Target, a DUF7344 domain-containing protein from Natronococcus: MNEQTTTTPTLDSLSSDIAYDVLSNHRRRTLLALLTAHDRTLTVNDLTKEIAVQESDEQITNISGDELVQVAISLRHNHLPKLVDMGFIDYDERRSLVGPTEKLASLEPHLQSVSPTDVPT

Starting nanobody: QVQLQESGGGLVQAGGSLRLSCVASGRVFSNNVHVWFRQAPGKERKFVAAIFKGLTFYAESVKGRFTISRDNAKNTVHLQMNSLKPEDTAVYYCHSFNIRDDDDYWGKGTQVTVSS

Structure prediction before any mutation:
């Protein structure tokens, strides 16, 4: 009765669990990809416009005010607070500024479906 | 400088009602989004309701029980909360922002406690 077989788990298991939770929402994936691509502090309103454009497959001039408002509410009151709590972004609510953290880099391998390039140019 | 002041919180029994108010001092309002959100201790903050001009938005958990409204003449946004449940216990905050400019103002909160 000898069942001694050793299987080495993959090195990515912890990162994959965290990525799965954070990236389960399409808008949240888009938000993180945009922050990674810009790699600097952005305003919430700029992020709102960029997300609305990507989601609608339309130019900004064709996006209704109520669409923009729905995106803006979800960022300010759902996605940004969640990502701050998890340590992936900095969000200065008073100044409406959002920036990436060093921890966000751990998600880059999982963000490929959103950003056209995270490759340095 | 714009300030938001919430009022109308308190202790109420389950099934009861409260009416919250958020008064803005200064020139705010015409094109802002006005939001109520809440946070219980140790929990994530939760969206409750929003109003933008004539459009209203509600969290699923409060639809049919809560009503957001605004009084432009008084620079005031209201949240009528009916059929309150213990799960509605939280600090309630108002927030006012603009999607085109830098208006982004946060209230200081009012406690709502719903006893069973």
């Amino acid at each position: 009765m000898n069942e001694q077989t050793t299987t080495t788990p993959t090195l990515d298991s912890l990162s994959s669990d965290i990525a799965y939770d954070v990236l389960s929402n399409h808008r949240r994936r888009t938000l993180l990809a945009l922050l990674t691509a810009h790699d600097r502090t952005l305003t919430v309103n700029d992020l709102t416009k960029e997300i609305a454009v990507q989601e609608s497959d339309e130019q900004i001039t064709n996006i209704s005010g109520d669409e923009l408002v729905q995106v803006a509410i979800s960022l300010r009151h759902n996605h940004l607070p969640k990502l701050v709590d998890m340590g992936f972004i900095d969000y200065d609510e008073r100044r409406s500024l959002v920036g990436p953290t060093e921890k966000l880099a751990s998600l880059e391998p999982h963000l490929q479906s959103v950003s056209p390039t995270d490759v340095p140019t | 400088q714009v300030q938001l002041q919430e009022s109308g919180g308190g202790l109420v029994q389950a099934g009861g009602s409260l009416r919250l108010s958020c008064v803005a001092s200064g020139r705010v309002f015409s094109n802002n989004v006005h939001v109520w959100f809440r946070q219980a201790p140790g929990k994530e903050r939760k969206f409750v309701a929003a109003i933008f001009k004539g459009l209203t938005f509600y969290a699923e958990s409060v639809k049919g029980r809560f009503t957001i409204s605004r009084d432009n003449a008084k620079n005031t946004v209201h949240l009528q909360m009916n059929s309150l449940k213990p799960e509605d216990t939280a600090v309630y905050y108002c927030h006012s922002f603009n999607i085109r400019d830098d208006d982004d103002y946060w209230g200081k909160g009012t406690q709502v406690t719903v006893s069973s």

The site centred on a target helix carrying Val69, Ile73, Arg76 and His77, flanked by Asn45 and the stretch from Glu93 to Ser96. Numbering is sequential along each chain, not an antibody scheme. All structures and binding effects here were computed, and none was measured at the bench.

The first candidate made the change Val35→Ile in the binder's CDR1, where valine rested against target His77. The variant showed greatly reduced predicted binding compared with the starting design, the initial incumbent. It could not be placed reliably on the target, perhaps because even one extra carbon crowded this spot.

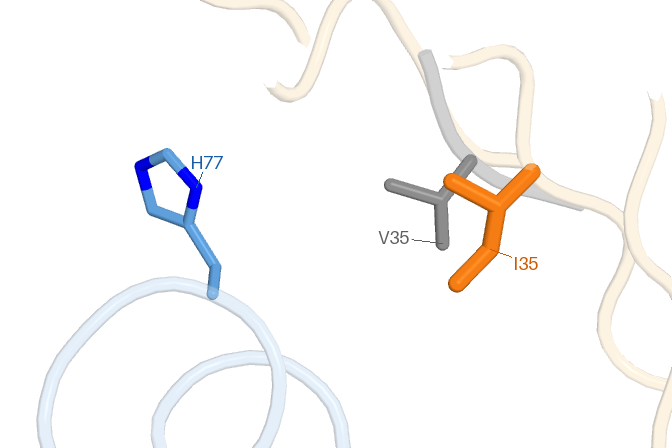
Val35→Ile near target His77, with the old side chain gray, the new one orange and the target blue. In every panel, a dashed line is a polar contact in that particular model; a bond that most other predictions lack is treated as absent in the text.

Next came Phe97→Leu with Ile99→Leu in CDR3. Phe97 lay against target Ala72 and Arg76, while Ile99 touched target Leu68 and Val69 and made a backbone hydrogen bond to Asn45. Once both were introduced, the modelled interaction weakened sharply. No dependable pose emerged, and this candidate alone could not separate the two changes.

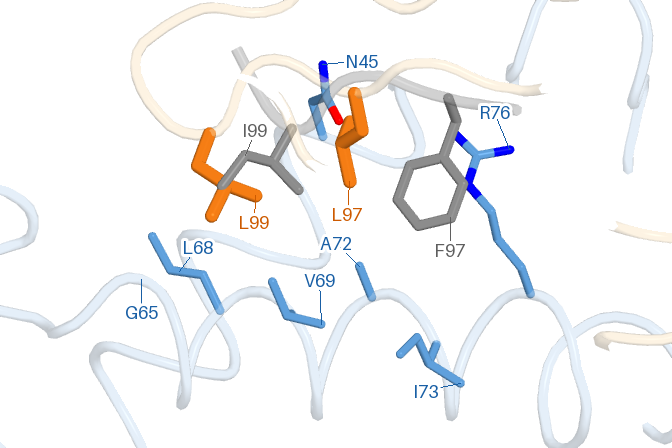
Phe97→Leu and Ile99→Leu beside target Leu68, Val69, Ala72 and Arg76.

Asp101→Val altered a CDR3 residue that hydrogen-bonded to target Asn45 through its backbone. With valine in place, the binder was predicted to bind better, and this became the incumbent. The backbone bond remained, binder Asp102 gained contact with target Thr43 and a hydrogen bond to Asn45, and binder Phe97 reached target Ile73. Since the gains lay at other residues, the uncharged, branched valine may have helped by reshaping the loop.

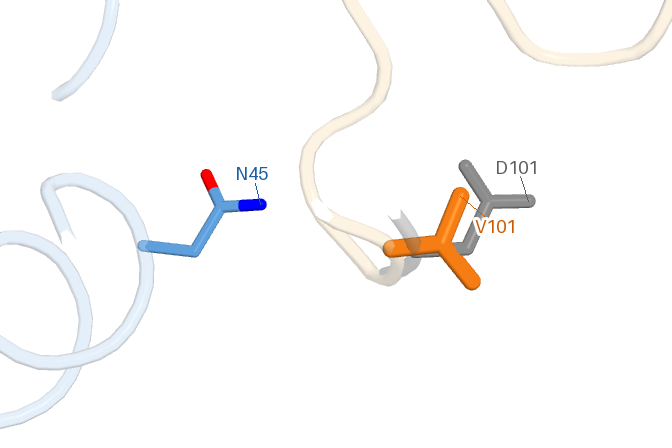
Asp101→Val beside target Asn45.

Leu55→Lys was paired with Phe97→Tyr. Leu55, in CDR2, touched target Asp66, and Phe97 lay across target Ala72, Ile73 and Arg76. The bottom line was much poorer predicted binding. Lys55 formed a salt bridge with Asp66 and Tyr97 hydrogen-bonded to the Ile73 backbone, but binder positions 33 and 97 both lost their packing against Ile73. The new polar bonds possibly could not repay that hydrophobic loss.

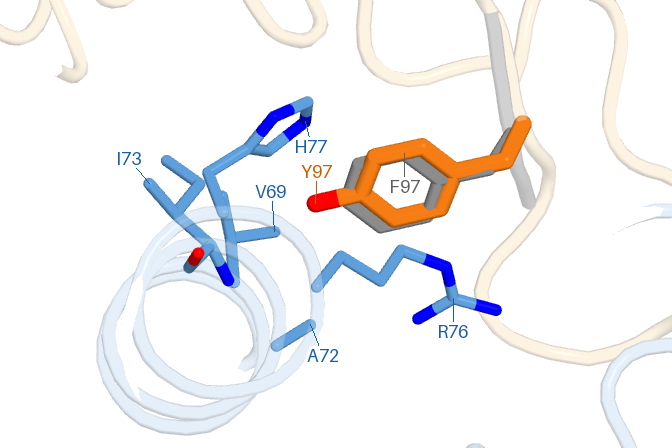
Phe97→Tyr among target Ala72, Ile73, Arg76 and His77.

Val35→Tyr put an aromatic ring where the binder's valine met target His77. This variant showed far weaker computed binding. It had no trustworthy pose, which, as with isoleucine, suggested limited room.

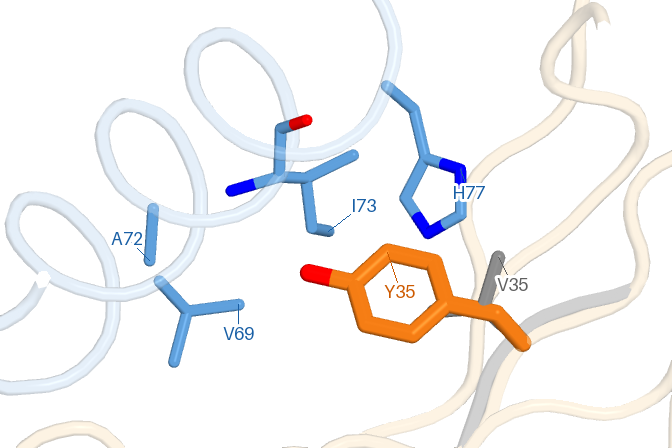
Val35→Tyr overlaid on the earlier design's pose, near target Ile73 and His77.

Another candidate combined Phe57→Tyr in CDR2 with Arg100→Asn in CDR3. Phe57 covered target Val69, Gln70 and Ile73, whereas Arg100 only grazed target Asn45. Once these were introduced, the predicted interaction strengthened, and both joined Val101 in the incumbent. Tyr57 kept the ring contacts and added a hydrogen bond to target Asp66, binder Phe52 picked up target Gly65, and Asn100 just brushed target Asn45 and Lys49. Adding a hydroxyl without sacrificing packing seemed a reasonable explanation, though neither change was tried alone.

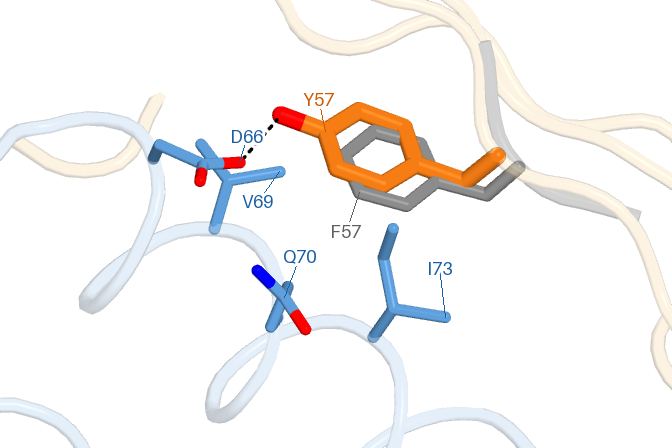
Phe57→Tyr with target Asp66, Val69, Gln70 and Ile73.

His95→Trp and Phe97→Lys came together in CDR3. His95 sat against target Arg76 and His77, hydrogen-bonding to the latter, and Phe97 contacted target Ala72, Ile73 and Arg76. With both in place, the binder was expected to bind far worse. Its placement was uncertain, but tryptophan's bulk and a positive charge near Arg76 were both plausible causes.

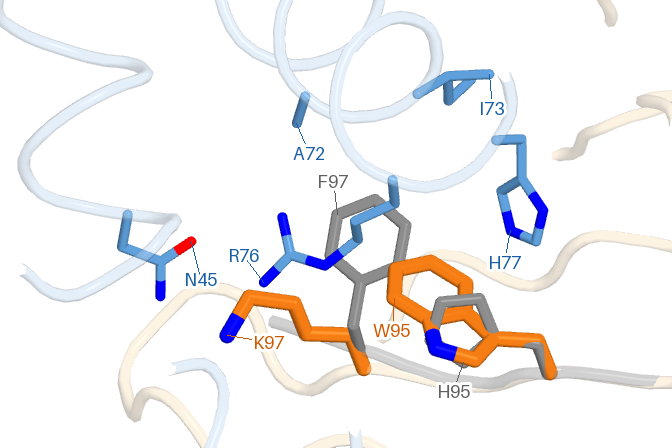
His95→Trp and Phe97→Lys overlaid on the earlier design's pose, near target Ala72, Ile73, Arg76 and His77.

His95→Tyr then changed only the histidine facing target Arg76 and His77. The upshot was much poorer modelled binding. There was no reliable structure to inspect, though the longer tyrosine may have been unable to match histidine's fit and hydrogen bond.

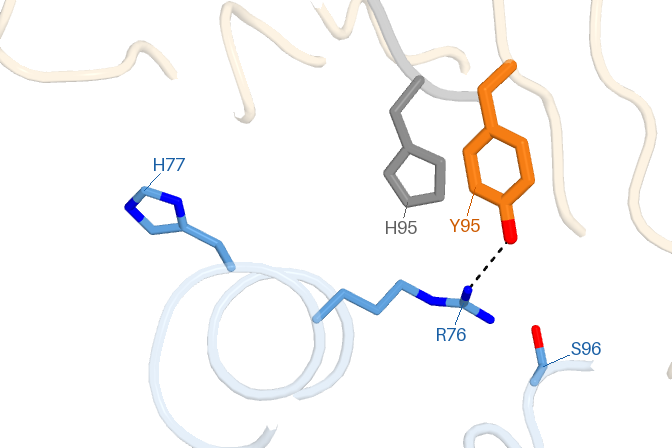
His95→Tyr near target Arg76, His77 and Ser96.

Val35→Met was tried with Asp102→Glu. Val35 adjoined target His77, while Asp102 touched target Thr43 and hydrogen-bonded to Asn45. The variant showed a large drop in predicted binding. Met35 met target Ile73 instead, Glu102 scarcely reached aspartate's partners, and binder Arg45 and His95 lost contacts with target Arg76, despite some new packing elsewhere. Either longer side chain could have disturbed the fit.

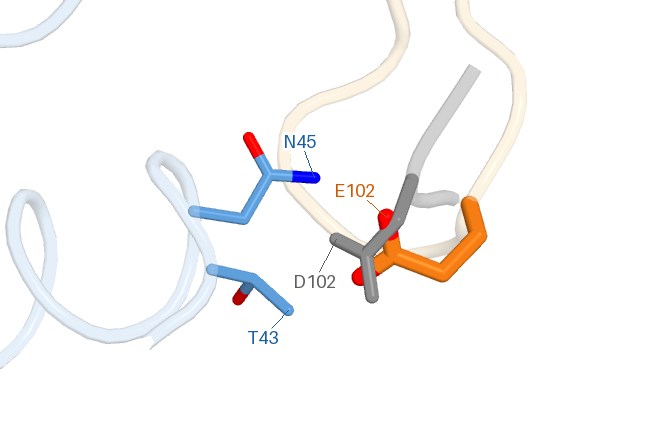
Asp102→Glu beside target Thr43 and Asn45.

Tyr57→Ser and Phe97→His changed two binder rings that shared target Ile73. Tyr57 also engaged target Asp66, Val69 and Gln70, and Phe97 met Ala72 and Arg76. Once they were introduced, the computed interaction weakened greatly. The binder adopted a different pose, with Ser57 skimming target Gln70, Ser74 and Thr121, and His97 hardly touching target His77. Too little hydrophobic surface may have remained to hold the original arrangement.

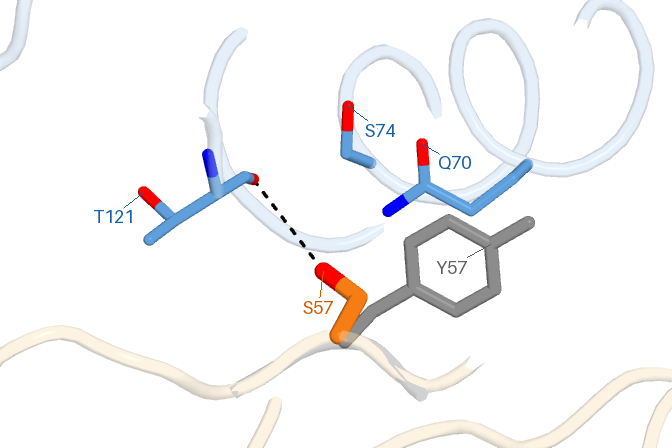
Tyr57→Ser near target Gln70, Ser74 and Thr121, with the old binder overlaid on the new pose.

Val33→Trp enlarged a CDR1 residue nestled against target Val69 and Ile73. With tryptophan there, the binder was predicted to bind much worse. No convincing pose was found, and the large ring was probably too big for valine's space.

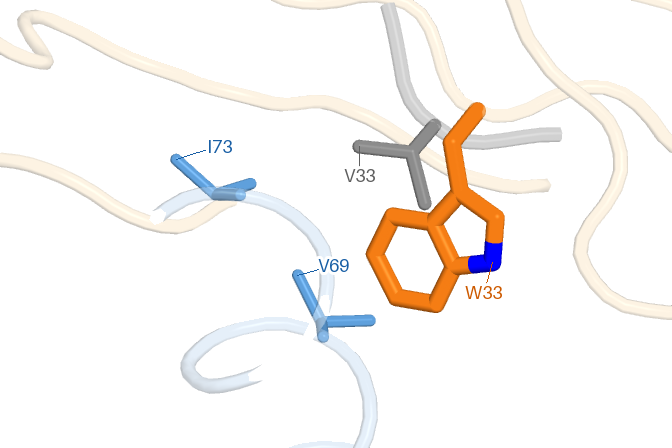
Val33→Trp beside target Val69 and Ile73.

Asp104→Tyr replaced the CDR3 residue that formed a salt bridge with target Arg76 and a hydrogen bond with Ser96. The net result was far poorer predicted binding. Tyr104 lay along target Arg94, Arg95 and Ser96 and bonded to the Arg95 backbone, but the salt bridge was gone. Binder Arg45 and His95 also lost contacts with Arg76, and His95 lost its hydrogen bond to target His77. The acid apparently helped hold this polar cluster together.

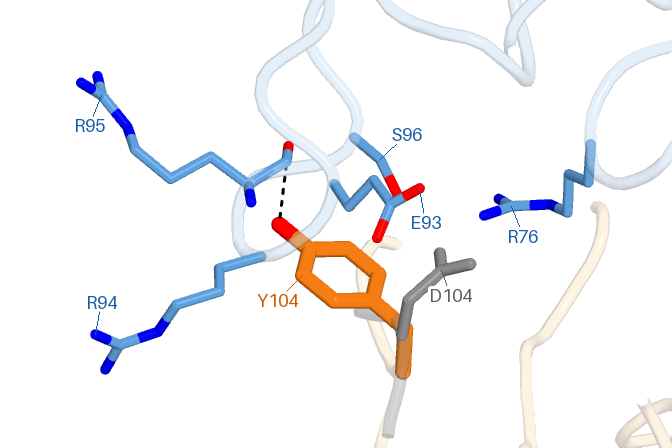
Asp104→Tyr with target Arg76, Arg94, Arg95 and Ser96.

His95→Lys substituted a flexible, charged side chain for the binder's ring against target Arg76 and His77. The variant showed strongly reduced binding in the prediction. Lys95 still touched His77 and gained a salt bridge with target Glu93, but lacked the old hydrogen bond and sat near the positive Arg76. Binder Trp106 lost its His77 contact and its bond to the Glu93 backbone, and binder Arg45 let go of the Arg76 backbone. Repulsion and these losses likely outweighed the new bridge.

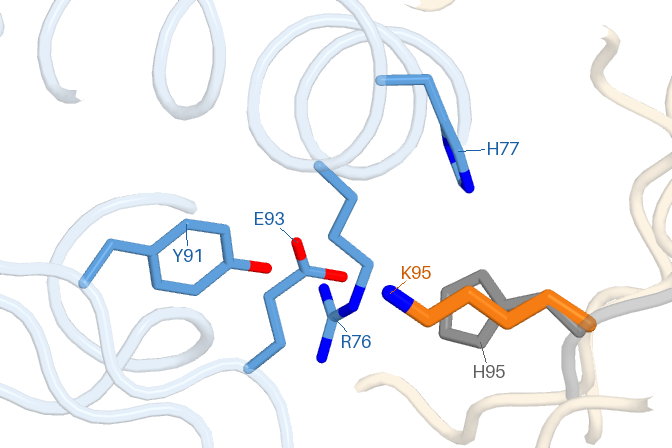
His95→Lys among target Arg76, His77, Tyr91 and Glu93.

Asn98→His came with Ile99→His. Both binder residues held target Asn45 through their backbones, and Ile99 also leaned on target Leu68 and Val69. Once the histidines were introduced, the predicted interaction weakened, though less severely than in the earlier losses. The backbone bonds survived and binder Asn100 gained a hydrogen bond to target Lys49, but binder Glu44 neared the like-charged target Asp85. Position 99 lost its hydrophobic contacts and binder Phe97 slipped off target Ile73, which may explain the decline.

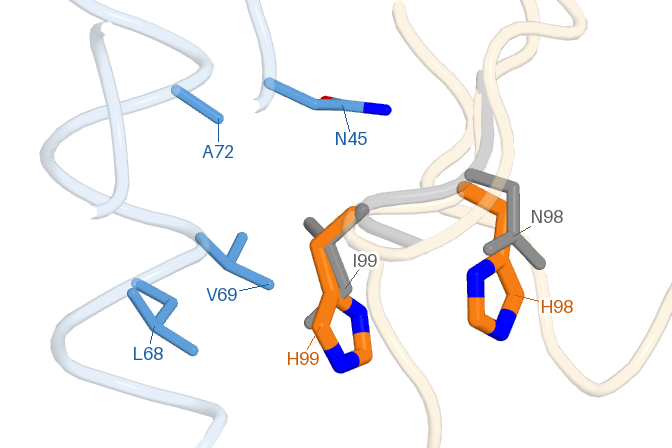
Asn98→His and Ile99→His near target Asn45, Leu68, Val69 and Ala72.

Ile99→Val trimmed a carbon from the binder side chain touching target Leu68 and Val69. With valine in place, the binder was expected to bind about the same, and the incumbent stayed. Val99 gave up Val69 but retained Leu68 and the backbone bond to target Asn45, which apparently sufficed. Binder Glu44 again approached target Asp85, suggesting that this pairing cost little.

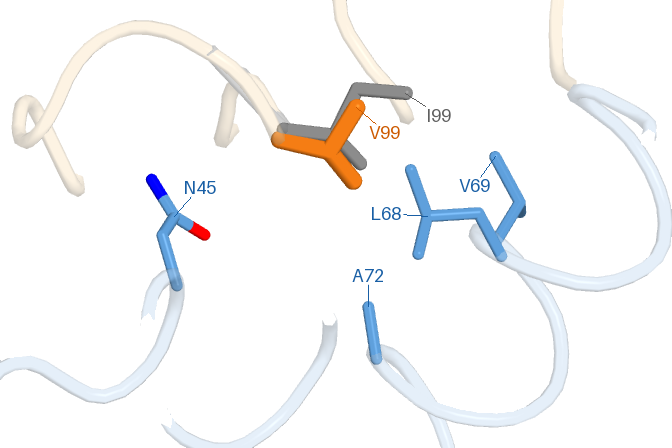
Ile99→Val near target Asn45, Leu68, Val69 and Ala72.

Ile99→Leu was then combined with Asp104→Glu, at the binder positions engaging target Asn45, Leu68 and Val69, and target Arg76 and Ser96, respectively. On balance, predicted binding was essentially unaffected, and neither change was kept. Glu104 preserved the salt bridge and hydrogen bond. Leu99 kept the hydrophobic contacts without the backbone bond, and binder Phe97 lost target Ile73. This tolerance of leucine hinted that Phe97→Leu had caused the earlier double-leucine loss, although the backgrounds differed.

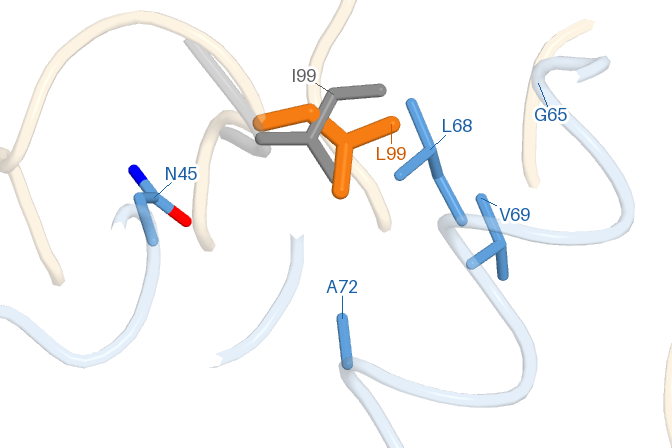
Ile99→Leu near target Asn45, Gly65, Leu68 and Val69.

The best design overall, predicted to bind better than the start, carried Phe57→Tyr, Arg100→Asn and Asp101→Val: QVQLQESGGGLVQAGGSLRLSCVASGRVFSNNVHVWFRQAPGKERKFVAAIFKGLTYYAESVKGRFTISRDNAKNTVHLQMNSLKPEDTAVYYCHSFNINVDDDYWGKGTQVTVSS

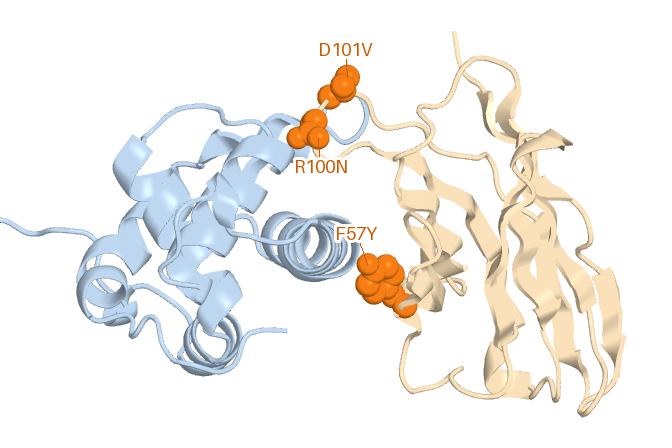
The final complex, with the target pale blue, the binder pale orange and the changed side chains as orange spheres.

The predictions favored covering target Val69 and Ile73 with a small Val33 and the rings of Tyr57 and Phe97, with Tyr57 also reaching target Asp66. Every candidate replacing Phe97 fared far worse, though each carried a second change. Around target Arg76 and His77, they favored Val35, His95 and an acid at 104, supported by the binder's framework Phe37, Arg45 and Trp106. Near target Asn45, they favored CDR3 backbone hydrogen bonds, Val101 beside Asp102, and an aliphatic residue at 99 against target Leu68. The things to avoid were extra bulk at binder positions 33 and 35, larger rings or lysine at 95, and new polar bonds bought at the expense of existing packing.